User: A histidine on one strand of the target, an Ig-like V-type domain of rat alpha-1B-glycoprotein, sits among leucines from my antibody Fv. What surrounds it?

Target: EPLPPPSAHADPVSWITPGGLPVYIMCRVAMRGVTYLLRKEGVDGTQKPDVQHKGTAGFLIYKPGNYSCSYLTHAGGKPSEPSAIVTIKMSAT

Starting Fv: VH: QVQLVQSGAEVKKPGSSVKVSCKASGGFSGYDYMHWVRQAPGQGLEYLGYITPVYGDTNYNEKFKGRVTITADKSTSTAYMELSSLRSEDTAVYYCAREDNYFGEPGIIYWGQGTMVTVSS VL: DVVMTQSPLSLPVTLGQPASISCRSSQSVLLLPGYSLLYWFQQRPGQSPRRLIYKVSNRASGVPDRFSGSGSGTDFTLKISRVEAEDVGVYYCMQDLYDPPTFGQGTKLEIK

Structure prediction before any mutation:
Amino acid sequence: EPLPPPSAHADPVSWITPGGLPVYIMCRVAMRGVTYLLRKEGVDGTQKPDVQHKGTAGFLIYKPGNYSCSYLTHAGGKPSEPSAIVTIKMSAT
Amino acid sequence: QVQLVQSGAEVKKPGSSVKVSCKASGGFSGYDYMHWVRQAPGQGLEYLGYITPVYGDTNYNEKFKGRVTITADKSTSTAYMELSSLRSEDTAVYYCAREDNYFGEPGIIYWGQGTMVTVSS
Amino acid sequence: DVVMTQSPLSLPVTLGQPASISCRSSQSVLLLPGYSLLYWFQQRPGQSPRRLIYKVSNRASGVPDRFSGSGSGTDFTLKISRVEAEDVGVYYCMQDLYDPPTFGQGTKLEIK
């Protein structure tokens, strides 16, 4: 039985500006003790969060692309269903 | 549109227990926290704890050391707060308050109407 | 526990004039740059609290734009640009980064 997906969004915005403020993807489910994982389309492997508070994790994003997150519970097993895709773009000046 | 409807006022004797209910219209999701907060007459807000209704995780303010128990019943969309060993200083309005972290807006969004609990000898 | 200190505790204001309420935390409530877990609630007489501001400066839905929040680190401010009669009540700040979440003492806003 698959775990329900987390909710995800870009914060503060969904685009990276060279020299600008950092951009994060924030992932959420109201469940204690999960391990969040971020996947970028076309890239093997996952990124671990940079911060986590309660059921929310933040991932610092350096490159444009399509991202989704999932989580593992303490019980282990298969990861949750992935979140909806969050698209991060590079801003033109 | 979410409404939180709490059970009615209670008058209790010292040493007894009270259990306040909070029904959430629209049910619970895996993104919900139900918080409990109280307010003594003429005073500020004091945090009691929360539950994640779908997953059952609780977190309590240590000041209440095992006197407070928070539960939820998903089938009735109702959260409960029980406070035991009541004292006169527990006289307060008790609020349930809902946080929904789905949309990236952390923190309490909705408050119930409050339940007055009066503890008198 | 993180102590949230509000000032002033009583704030009489003339209708149409600005009001400003300070909230100071005993520890930083910053989770990420631009992401502090600091909230403002309004409690009108005889009513439950209602959310005004989340994450320092984000107005909740239905909150008039005369309300604004600002600050960083440990020092935060709620401003009302032009006070209206409906703004009478008690205003609370709250932090939710450290357990337990804690509230300021409240600031009672009154029309003088």
């Amino acid at each position: 039985e698959p775990l329900p997906p987390p909710s995800a969004h870009a914060d503060p915005v969904s685009w990276i500006t060279p020299g600008g403020l950092p951009v994060y993807i924030m992932c959420r489910v109201a469940m204690r003790g999960v391990t969040y994982l971020l996947r970028k389309e076309g890239v093997d492997g996952t990124q671990k969060p940079d911060v986590q508070h309660k059921g929310t994790a933040g991932f610092l994003i350096y490159k444009p692309g399509n991202y989704s997150c999932s989580y593992l519970t303490h019980a282990g097993g298969k990861p949750s269903e992935p979140s909806a895709i969050v698209t991060i773009k590079m801003s033109a000046t | 549109q979410v409404q939180l409807v709490q059970s009615g006022a209670e008058v209790k004797k010292p040493g007894s227990s009270v259990k306040v209910s909070c029904k959430a219209s629209g049910g619970f999701s895996g993104y919900d926290y139900m918080h409990w907060v109280r307010q003594a007459p003429g005073q500020g807000l004091e945090y009691l704890g929360y539950i994640t209704p779908v997953y059952g995780d609780t977190n309590y303010n240590e000041k209440f050391k095992g006197r407070v128990t928070i539960t939820a019943d998903k089938s009735t969309s109702t959260a409960y707060m029980e406070l035991s060993s009541l004292r006169s200083e527990d006289t307060a309005v008790y609020y349930c308050a809902r946080e929904d972290n789905y949309f990236g807006e952390p923190g309490i969004i909705y408050w119930g109407q409050g339940t007055m609990v009066t503890v008198s000898s | 526990d993180v102590v949230m200190t509000q000032s002033p505790l009583s704030l009489p204001v003339t209708l149409g004039q600005p009001a400003s309420i300070s909230c100071r935390s005993s520890q930083s409530v910053l989770l990420l740059p631009g992401y502090s877990l600091l909230y403002w609630f309004q409690q009108r007489p005889g009513q439950s609290p209602r959310r005004l501001i989340y994450k320092v400066s984000n107005r909740a839905s239905g909150v008039p734009d005369r309300f604004s929040g600002s600050g960083s680190g440990t020092d935060f401010t709620l401003k009302i640009s032009r006070v209206e009669a409906e703004d009478v009540g008690v205003y609370y700040c709250m932090q939710d980064l450290y357990d337990p979440p804690t509230f300021g003492q409240g600031t009672k806003l009154e029309i003088k």

Reply: All structures and binding outcomes here are computed, not measured. H: and L: mark the binder's heavy and light chains, target residues have no prefix, and numbering is sequential along each chain.

That histidine, His53, meets L:Leu31, L:Leu37 and L:Leu97. Its neighbour Lys54 pairs with H:Glu99 and L:Asp96. The light chain also covers Asp11, Tyr24, Met26 and Val51, while the heavy chain lies along Pro5 to Ser7 and Arg28 to Arg32.

User: How does L:p.Leu32Arg, in CDR-L1, compare with the starting design?

Reply: It probably outperforms it and becomes the running best. The leucine rests against Tyr24, Met26 and Val51. Arginine gives up Met26 but adds a salt bridge to Asp11, suggesting that its long stem and charged tip suit a hydrophobic patch bordered by an acid.

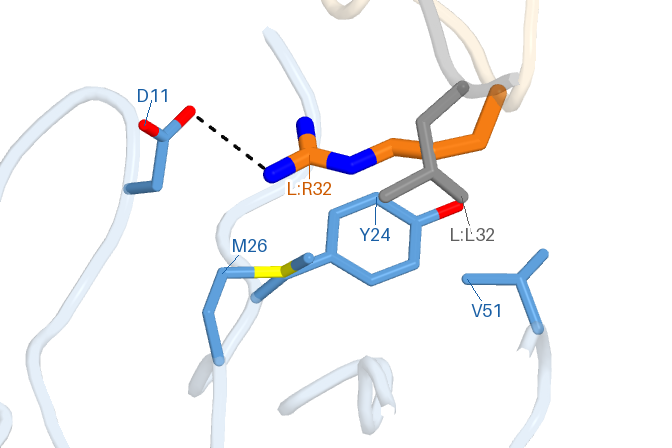
L:p.Leu32Arg is shown with the old side chain gray, the new one orange, and target residues Asp11, Tyr24, Met26 and Val51 blue. Each close-up shows one of several predicted models, with close polar atoms joined by dashes; a bond that most other predictions lack is treated as absent in the text.

User: Would H:p.Gly30Ser/H:p.Tyr31Phe/L:p.Arg32Leu/L:p.Tyr35Phe, across CDR-H1 and CDR-L1, strengthen the grip?

Reply: No, the predicted grip is far weaker, so the running best stays. The mutations remove the charge facing Asp11 and both tyrosine hydroxyls, including the one that bonds to the Pro5 backbone. No reliable pose emerges, so the new contacts are unknown, and no single mutation can be blamed.

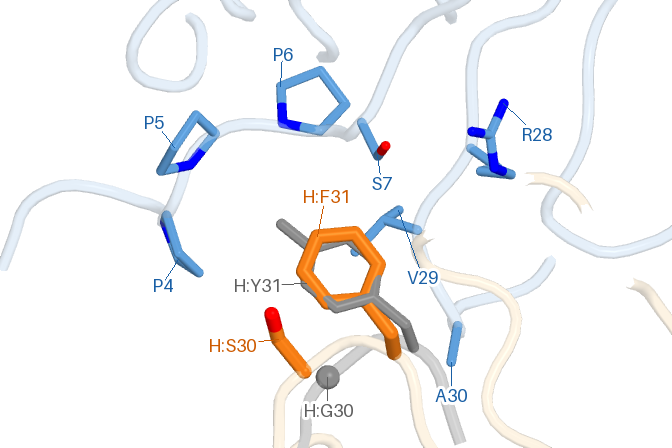
H:p.Gly30Ser/H:p.Tyr31Phe is shown near Pro4 to Ser7 and Arg28 to Ala30.

User: Is binding increased, decreased or unchanged by H:p.Tyr55Phe, in CDR-H2?

Reply: Predicted binding is increased, and the mutation is carried forward. The ring still lies against Val29, Ala30 and Met31, and now reaches Pro4. This nonpolar patch plausibly prefers a ring without a hydroxyl, which is costly to pull away from water.

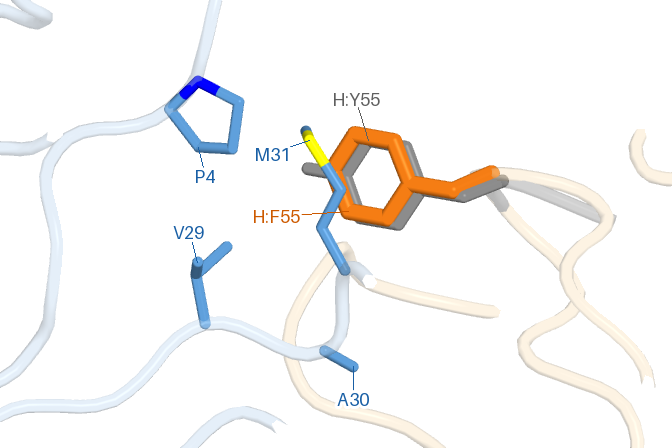
H:p.Tyr55Phe is shown with Pro4, Val29, Ala30 and Met31.

User: How does L:p.Asp96Ala, in CDR-L3, fare against the running best?

Reply: It probably underperforms, so aspartate stays. Alanine keeps the backbone hydrogen bond to His53 but cannot form the salt bridge to Lys54, a likely cause of the drop. Elsewhere, H:Tyr50 loses a hydrogen bond to Arg32, and L:Leu31 leaves Val51.

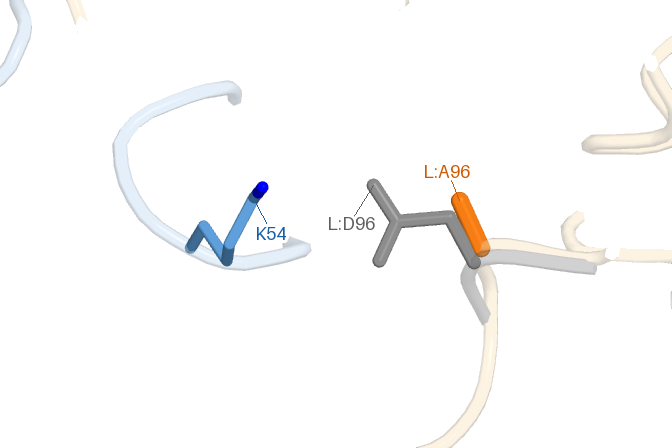
L:p.Asp96Ala is shown beside Lys54.

User: Would L:p.Leu31Tyr, in CDR-L1, tighten the hold?

Reply: No, it is expected to loosen it, and is not kept. Like leucine, tyrosine touches Val51 and His53, and it adds Gln52 and a hydrogen bond to the His53 backbone. However, the hydrogen bonds from the L:Leu97 backbone to His53 and from H:Tyr50 to Arg32 disappear. Accommodating the larger ring may cost more than it gains.

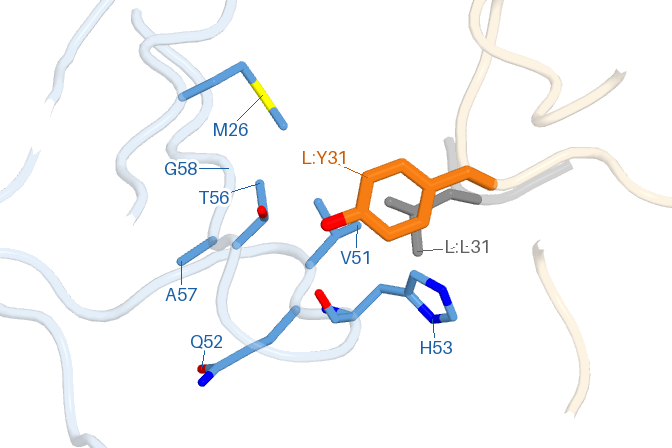
L:p.Leu31Tyr is shown with Val51, Gln52, His53 and nearby residues.

User: How would you classify the effect of H:p.Tyr31Ile, in CDR-H1?

Reply: Computed binding is greatly decreased, and tyrosine stays. Its ring lies on Pro6, Ser7 and Val29 while its hydroxyl bonds to the Pro5 backbone. The shorter, branched isoleucine finds no lasting contact. Lys54 also loses H:Tyr33, H:Tyr50 and H:Glu99, which suggests that this tyrosine anchors much of the heavy chain.

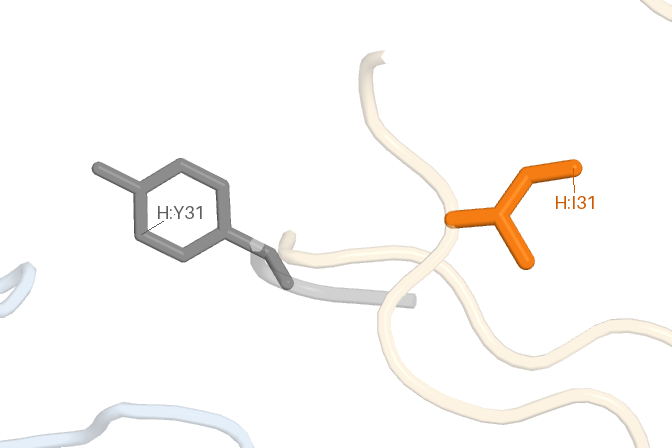
H:p.Tyr31Ile is shown with the old binder laid onto the new pose and no target residue close enough to draw.

User: Evaluate L:p.Leu97Arg, in CDR-L3, against the running best.

Reply: It probably does better, and takes over as the running best. Leucine leans on His53 and hydrogen-bonds to it through the backbone, whereas arginine only grazes it. The contacts do not explain this gain.

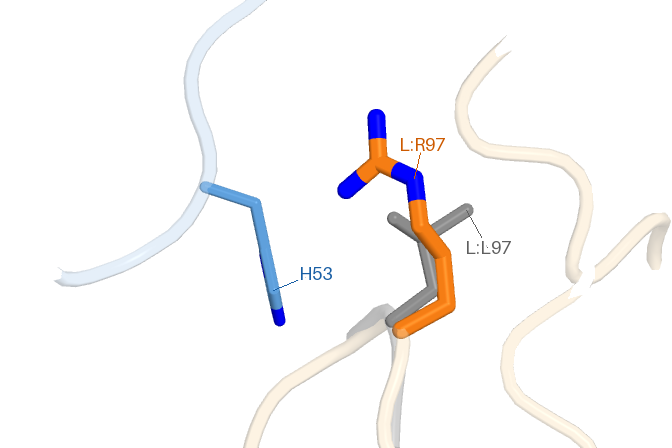
L:p.Leu97Arg is shown beside His53.

User: Would L:p.Leu37Gly, in CDR-L1, strengthen binding?

Reply: No, modelled binding weakens sharply, so leucine stays. Glycine has no side chain to set against His53. L:Leu31 also comes off Val51, and L:Tyr35 off Asp11 and Met26, so the leucine may support the loop's shape as well.

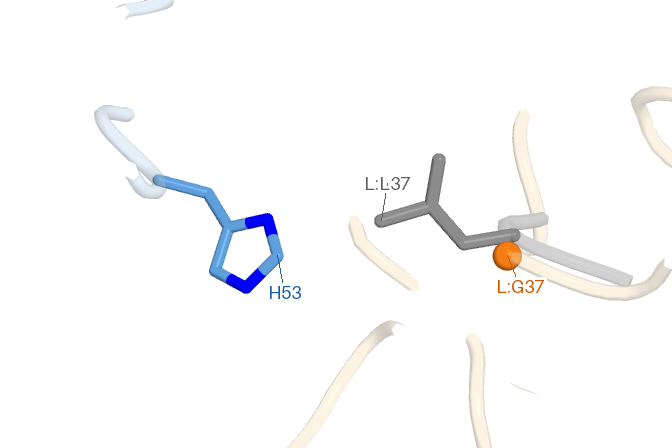
L:p.Leu37Gly is shown next to His53.

User: With L:Arg97 now present, does L:p.Leu31Tyr leave binding increased, decreased or unchanged?

Reply: Decreased again in the prediction, so the running best stands. Tyrosine keeps leucine's contacts with Val51 and His53, adds Met26 and Gln52, and bonds to the Thr56 backbone. These contacts offer no clear reason for the decline: touching more of the target need not mean fitting it better.

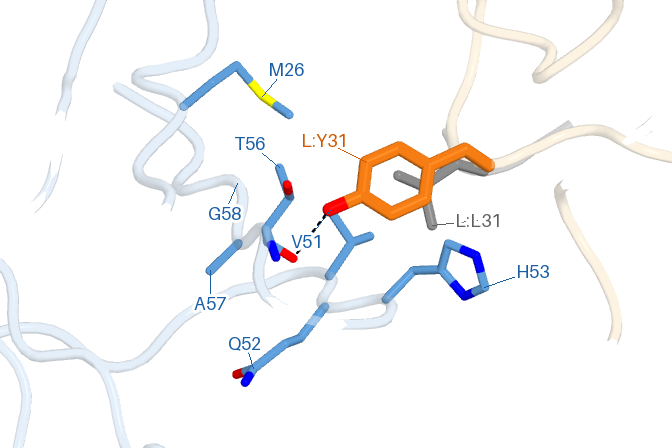
L:p.Leu31Tyr is shown with neighbours including Met26, Val51, Gln52, His53 and Thr56.

User: How does a round of H:p.Tyr33Phe/H:p.Asn101Gly/L:p.Tyr35Met/L:p.Tyr98His compare with the running best?

Reply: It probably falls short, and none of it is kept. In CDR-H1, H:Phe33 retains Ala30 but loses Lys54 and the hydroxyl's bond to the Gly55 backbone. In CDR-H3, H:Gly101 keeps a backbone bond to Arg28 but loses the packing there and a bond to Thr56. L:Met35 holds Met26 but not Asp11, and L:His98 in CDR-L3, like the tyrosine before it, makes no stable contact.

H:Glu99 gains a salt bridge to Arg28, while H:Tyr31 and H:Tyr102 lose contacts. The losses may add up, but their shares cannot be separated.

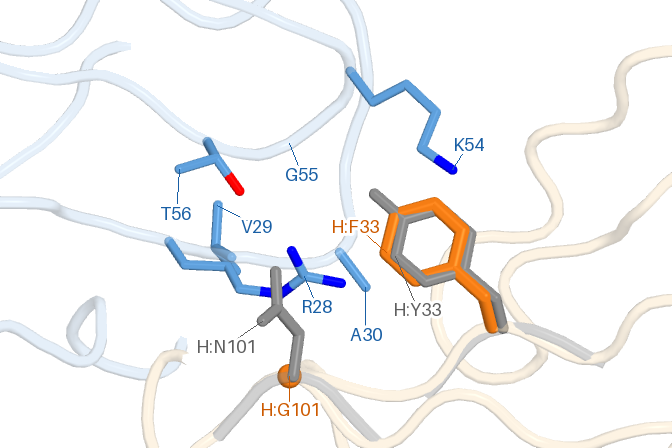
H:p.Tyr33Phe/H:p.Asn101Gly is shown with Arg28 to Ala30 and Lys54 to Thr56.

User: Would the reversion L:p.Arg32Leu alone strengthen the grip?

Reply: No, predicted binding stays roughly where it was, and arginine is retained. Leucine loses the Asp11 salt bridge but keeps Tyr24 and Val51 and recovers Met26, while L:Pro33 settles against Tyr24. Packing seems to compensate for charge here, so arginine's earlier advantage may depend on the rest of the design.

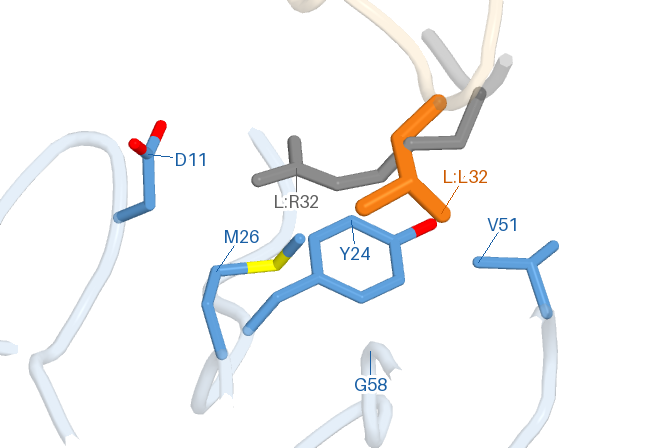
L:p.Arg32Leu is shown with Asp11, Tyr24, Met26, Val51 and Gly58.

User: Classify the effect of L:p.Leu31His on binding.

Reply: Greatly decreased in the model, so leucine remains. Histidine still touches Val51 and His53, but L:Tyr35 loses Asp11 and Met26 as L:Arg32 picks up Met26. Together with the tyrosine rounds, this suggests that flat rings bearing polar groups fit here less well than aliphatic leucine.

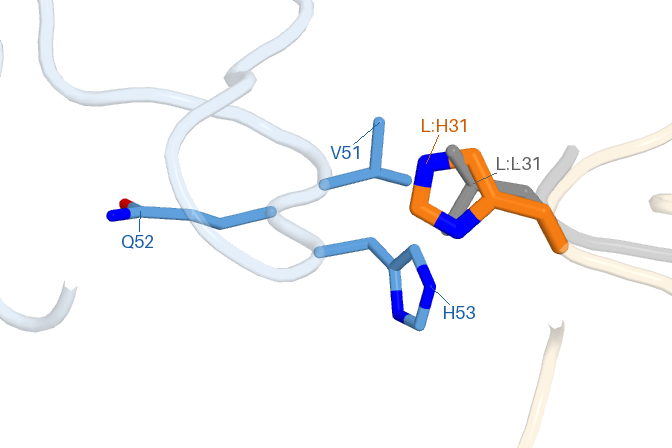
L:p.Leu31His is shown with Val51, Gln52 and His53.

User: How does H:p.Gly30Ala/H:p.Asp57Gln/H:p.Asn101Gly/H:p.Phe103Thr, spanning the heavy-chain CDRs, measure up?

Reply: It probably outperforms the running best, and all four mutations are carried forward. H:Ala30 keeps its backbone bond with the target's Ala30 and adds contact with Pro4. H:Gln57 still bonds to the Arg32 backbone and now lies along Met31 and Arg32.

In CDR-H3, H:Gly101 trades Arg28 and Thr56 for a backbone bond to Ser7. H:Thr103, where phenylalanine had no lasting contact, takes over the backbone bond to Arg28 from H:Tyr102, and H:Glu99 gains a salt bridge to Arg28. Added packing and a rearranged loop may both help, but no mutation earns individual credit.

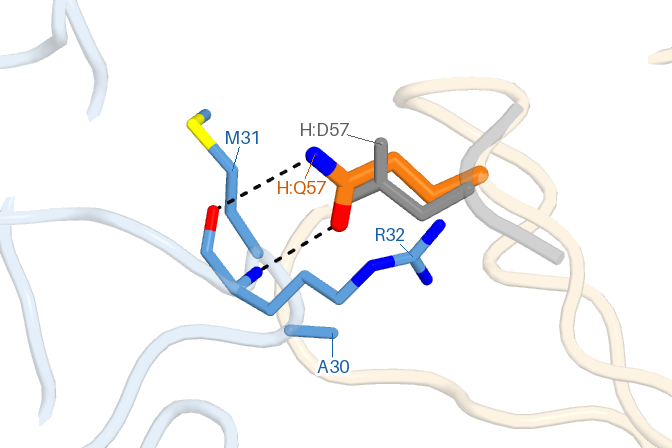
H:p.Asp57Gln is shown with the target's Ala30, Met31 and Arg32.

User: Would H:p.Thr52Asp, in CDR-H2, give a firmer grip?

Reply: No, the computed grip is much weaker, and threonine stays. Aspartate exchanges contact with Ala30 for a salt bridge to Arg32, and the pose shifts. Despite some new packing, H:Ala30 loses Pro4 and its backbone bond to the target's Ala30, and H:Tyr31 loses its bond to Pro5. The new charge pair apparently draws the binder out of register.

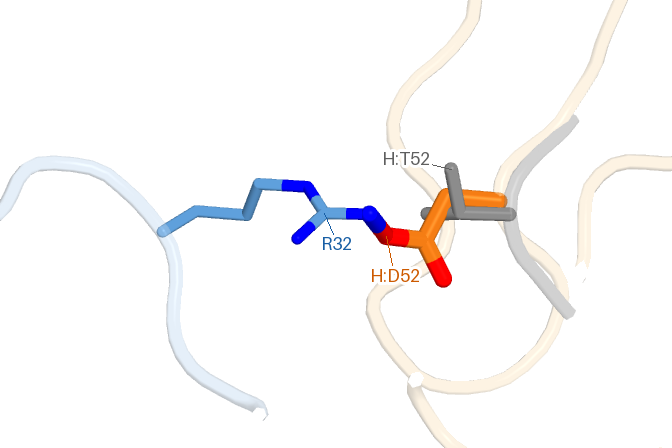
H:p.Thr52Asp is shown near Arg32, with the old binder laid onto the new pose.

User: Does L:p.Tyr35Pro, in CDR-L1, increase binding, decrease it or leave it unchanged?

Reply: A large decrease is predicted, so tyrosine stays. Its ring covers Asp11 and Met26, whereas proline only brushes Asp11. L:Arg32 loses Asp11, Tyr24 and Val51, while L:Pro33 moves onto Asp50 and Val51. Proline's constrained backbone probably reshapes the loop.

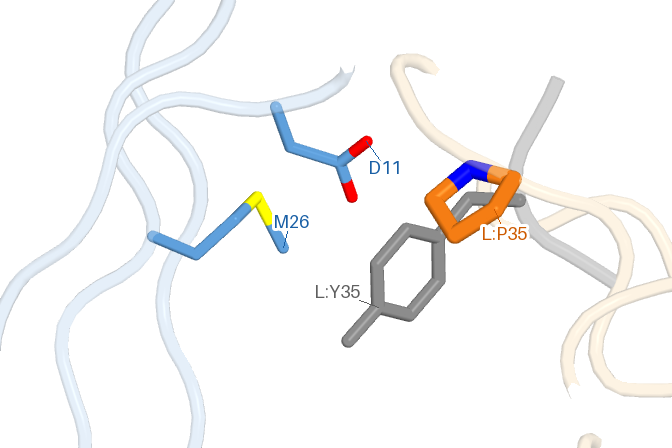
L:p.Tyr35Pro is shown with Asp11 and Met26.

User: Which design is best overall?

Reply: The one carrying H:p.Gly30Ala/H:p.Tyr55Phe/H:p.Asp57Gln/H:p.Asn101Gly/H:p.Phe103Thr/L:p.Leu32Arg/L:p.Leu97Arg. It is predicted to bind far better than the start, with a confidently modelled interface.

Final Fv: VH: QVQLVQSGAEVKKPGSSVKVSCKASGGFSAYDYMHWVRQAPGQGLEYLGYITPVFGQTNYNEKFKGRVTITADKSTSTAYMELSSLRSEDTAVYYCAREDGYTGEPGIIYWGQGTMVTVSS VL: DVVMTQSPLSLPVTLGQPASISCRSSQSVLLRPGYSLLYWFQQRPGQSPRRLIYKVSNRASGVPDRFSGSGSGTDFTLKISRVEAEDVGVYYCMQDRYDPPTFGQGTKLEIK

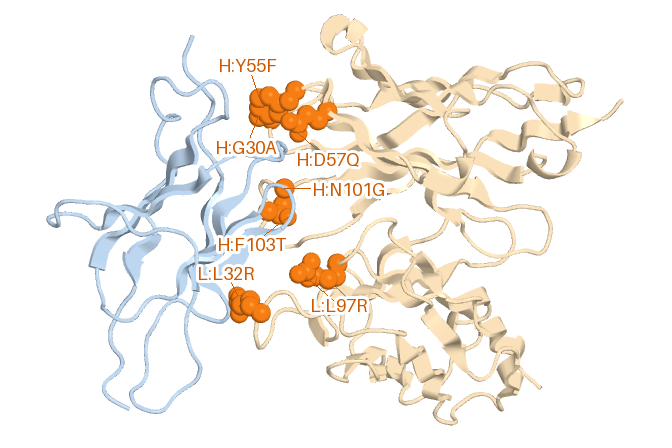
The whole final complex is shown with the target pale blue, the binder pale orange, and side chains that differ from the start as orange spheres.

User: What does this target want from a binder?

Reply: On the heavy chain, the predictions favor H:Tyr31 reaching the Pro5 backbone, a nonpolar ring at H:Phe55 against Pro4 and Val29 to Met31, and small, neutral H:Thr52 beside Ala30. Acidic H:Glu99 pairs with Arg28 and Lys54, though it is never varied. H:Ala30, H:Gln57, H:Gly101 and H:Thr103 are supported only as a set.

On the light chain, they favor aliphatic L:Leu31 and L:Leu37 around His53, and the ring of L:Tyr35 over Asp11 and Met26. L:Asp96 beats alanine, although its Lys54 salt bridge is absent from the final model. L:Arg32 can give way to leucine, and L:Arg97 helps for unclear reasons.

They disfavor tyrosine or histidine in place of L:Leu31, glycine or proline replacing the CDR-L1 side chains L:Leu37 and L:Tyr35 respectively, isoleucine in place of H:Tyr31, and an acid in place of H:Thr52, even when it brings a new salt bridge.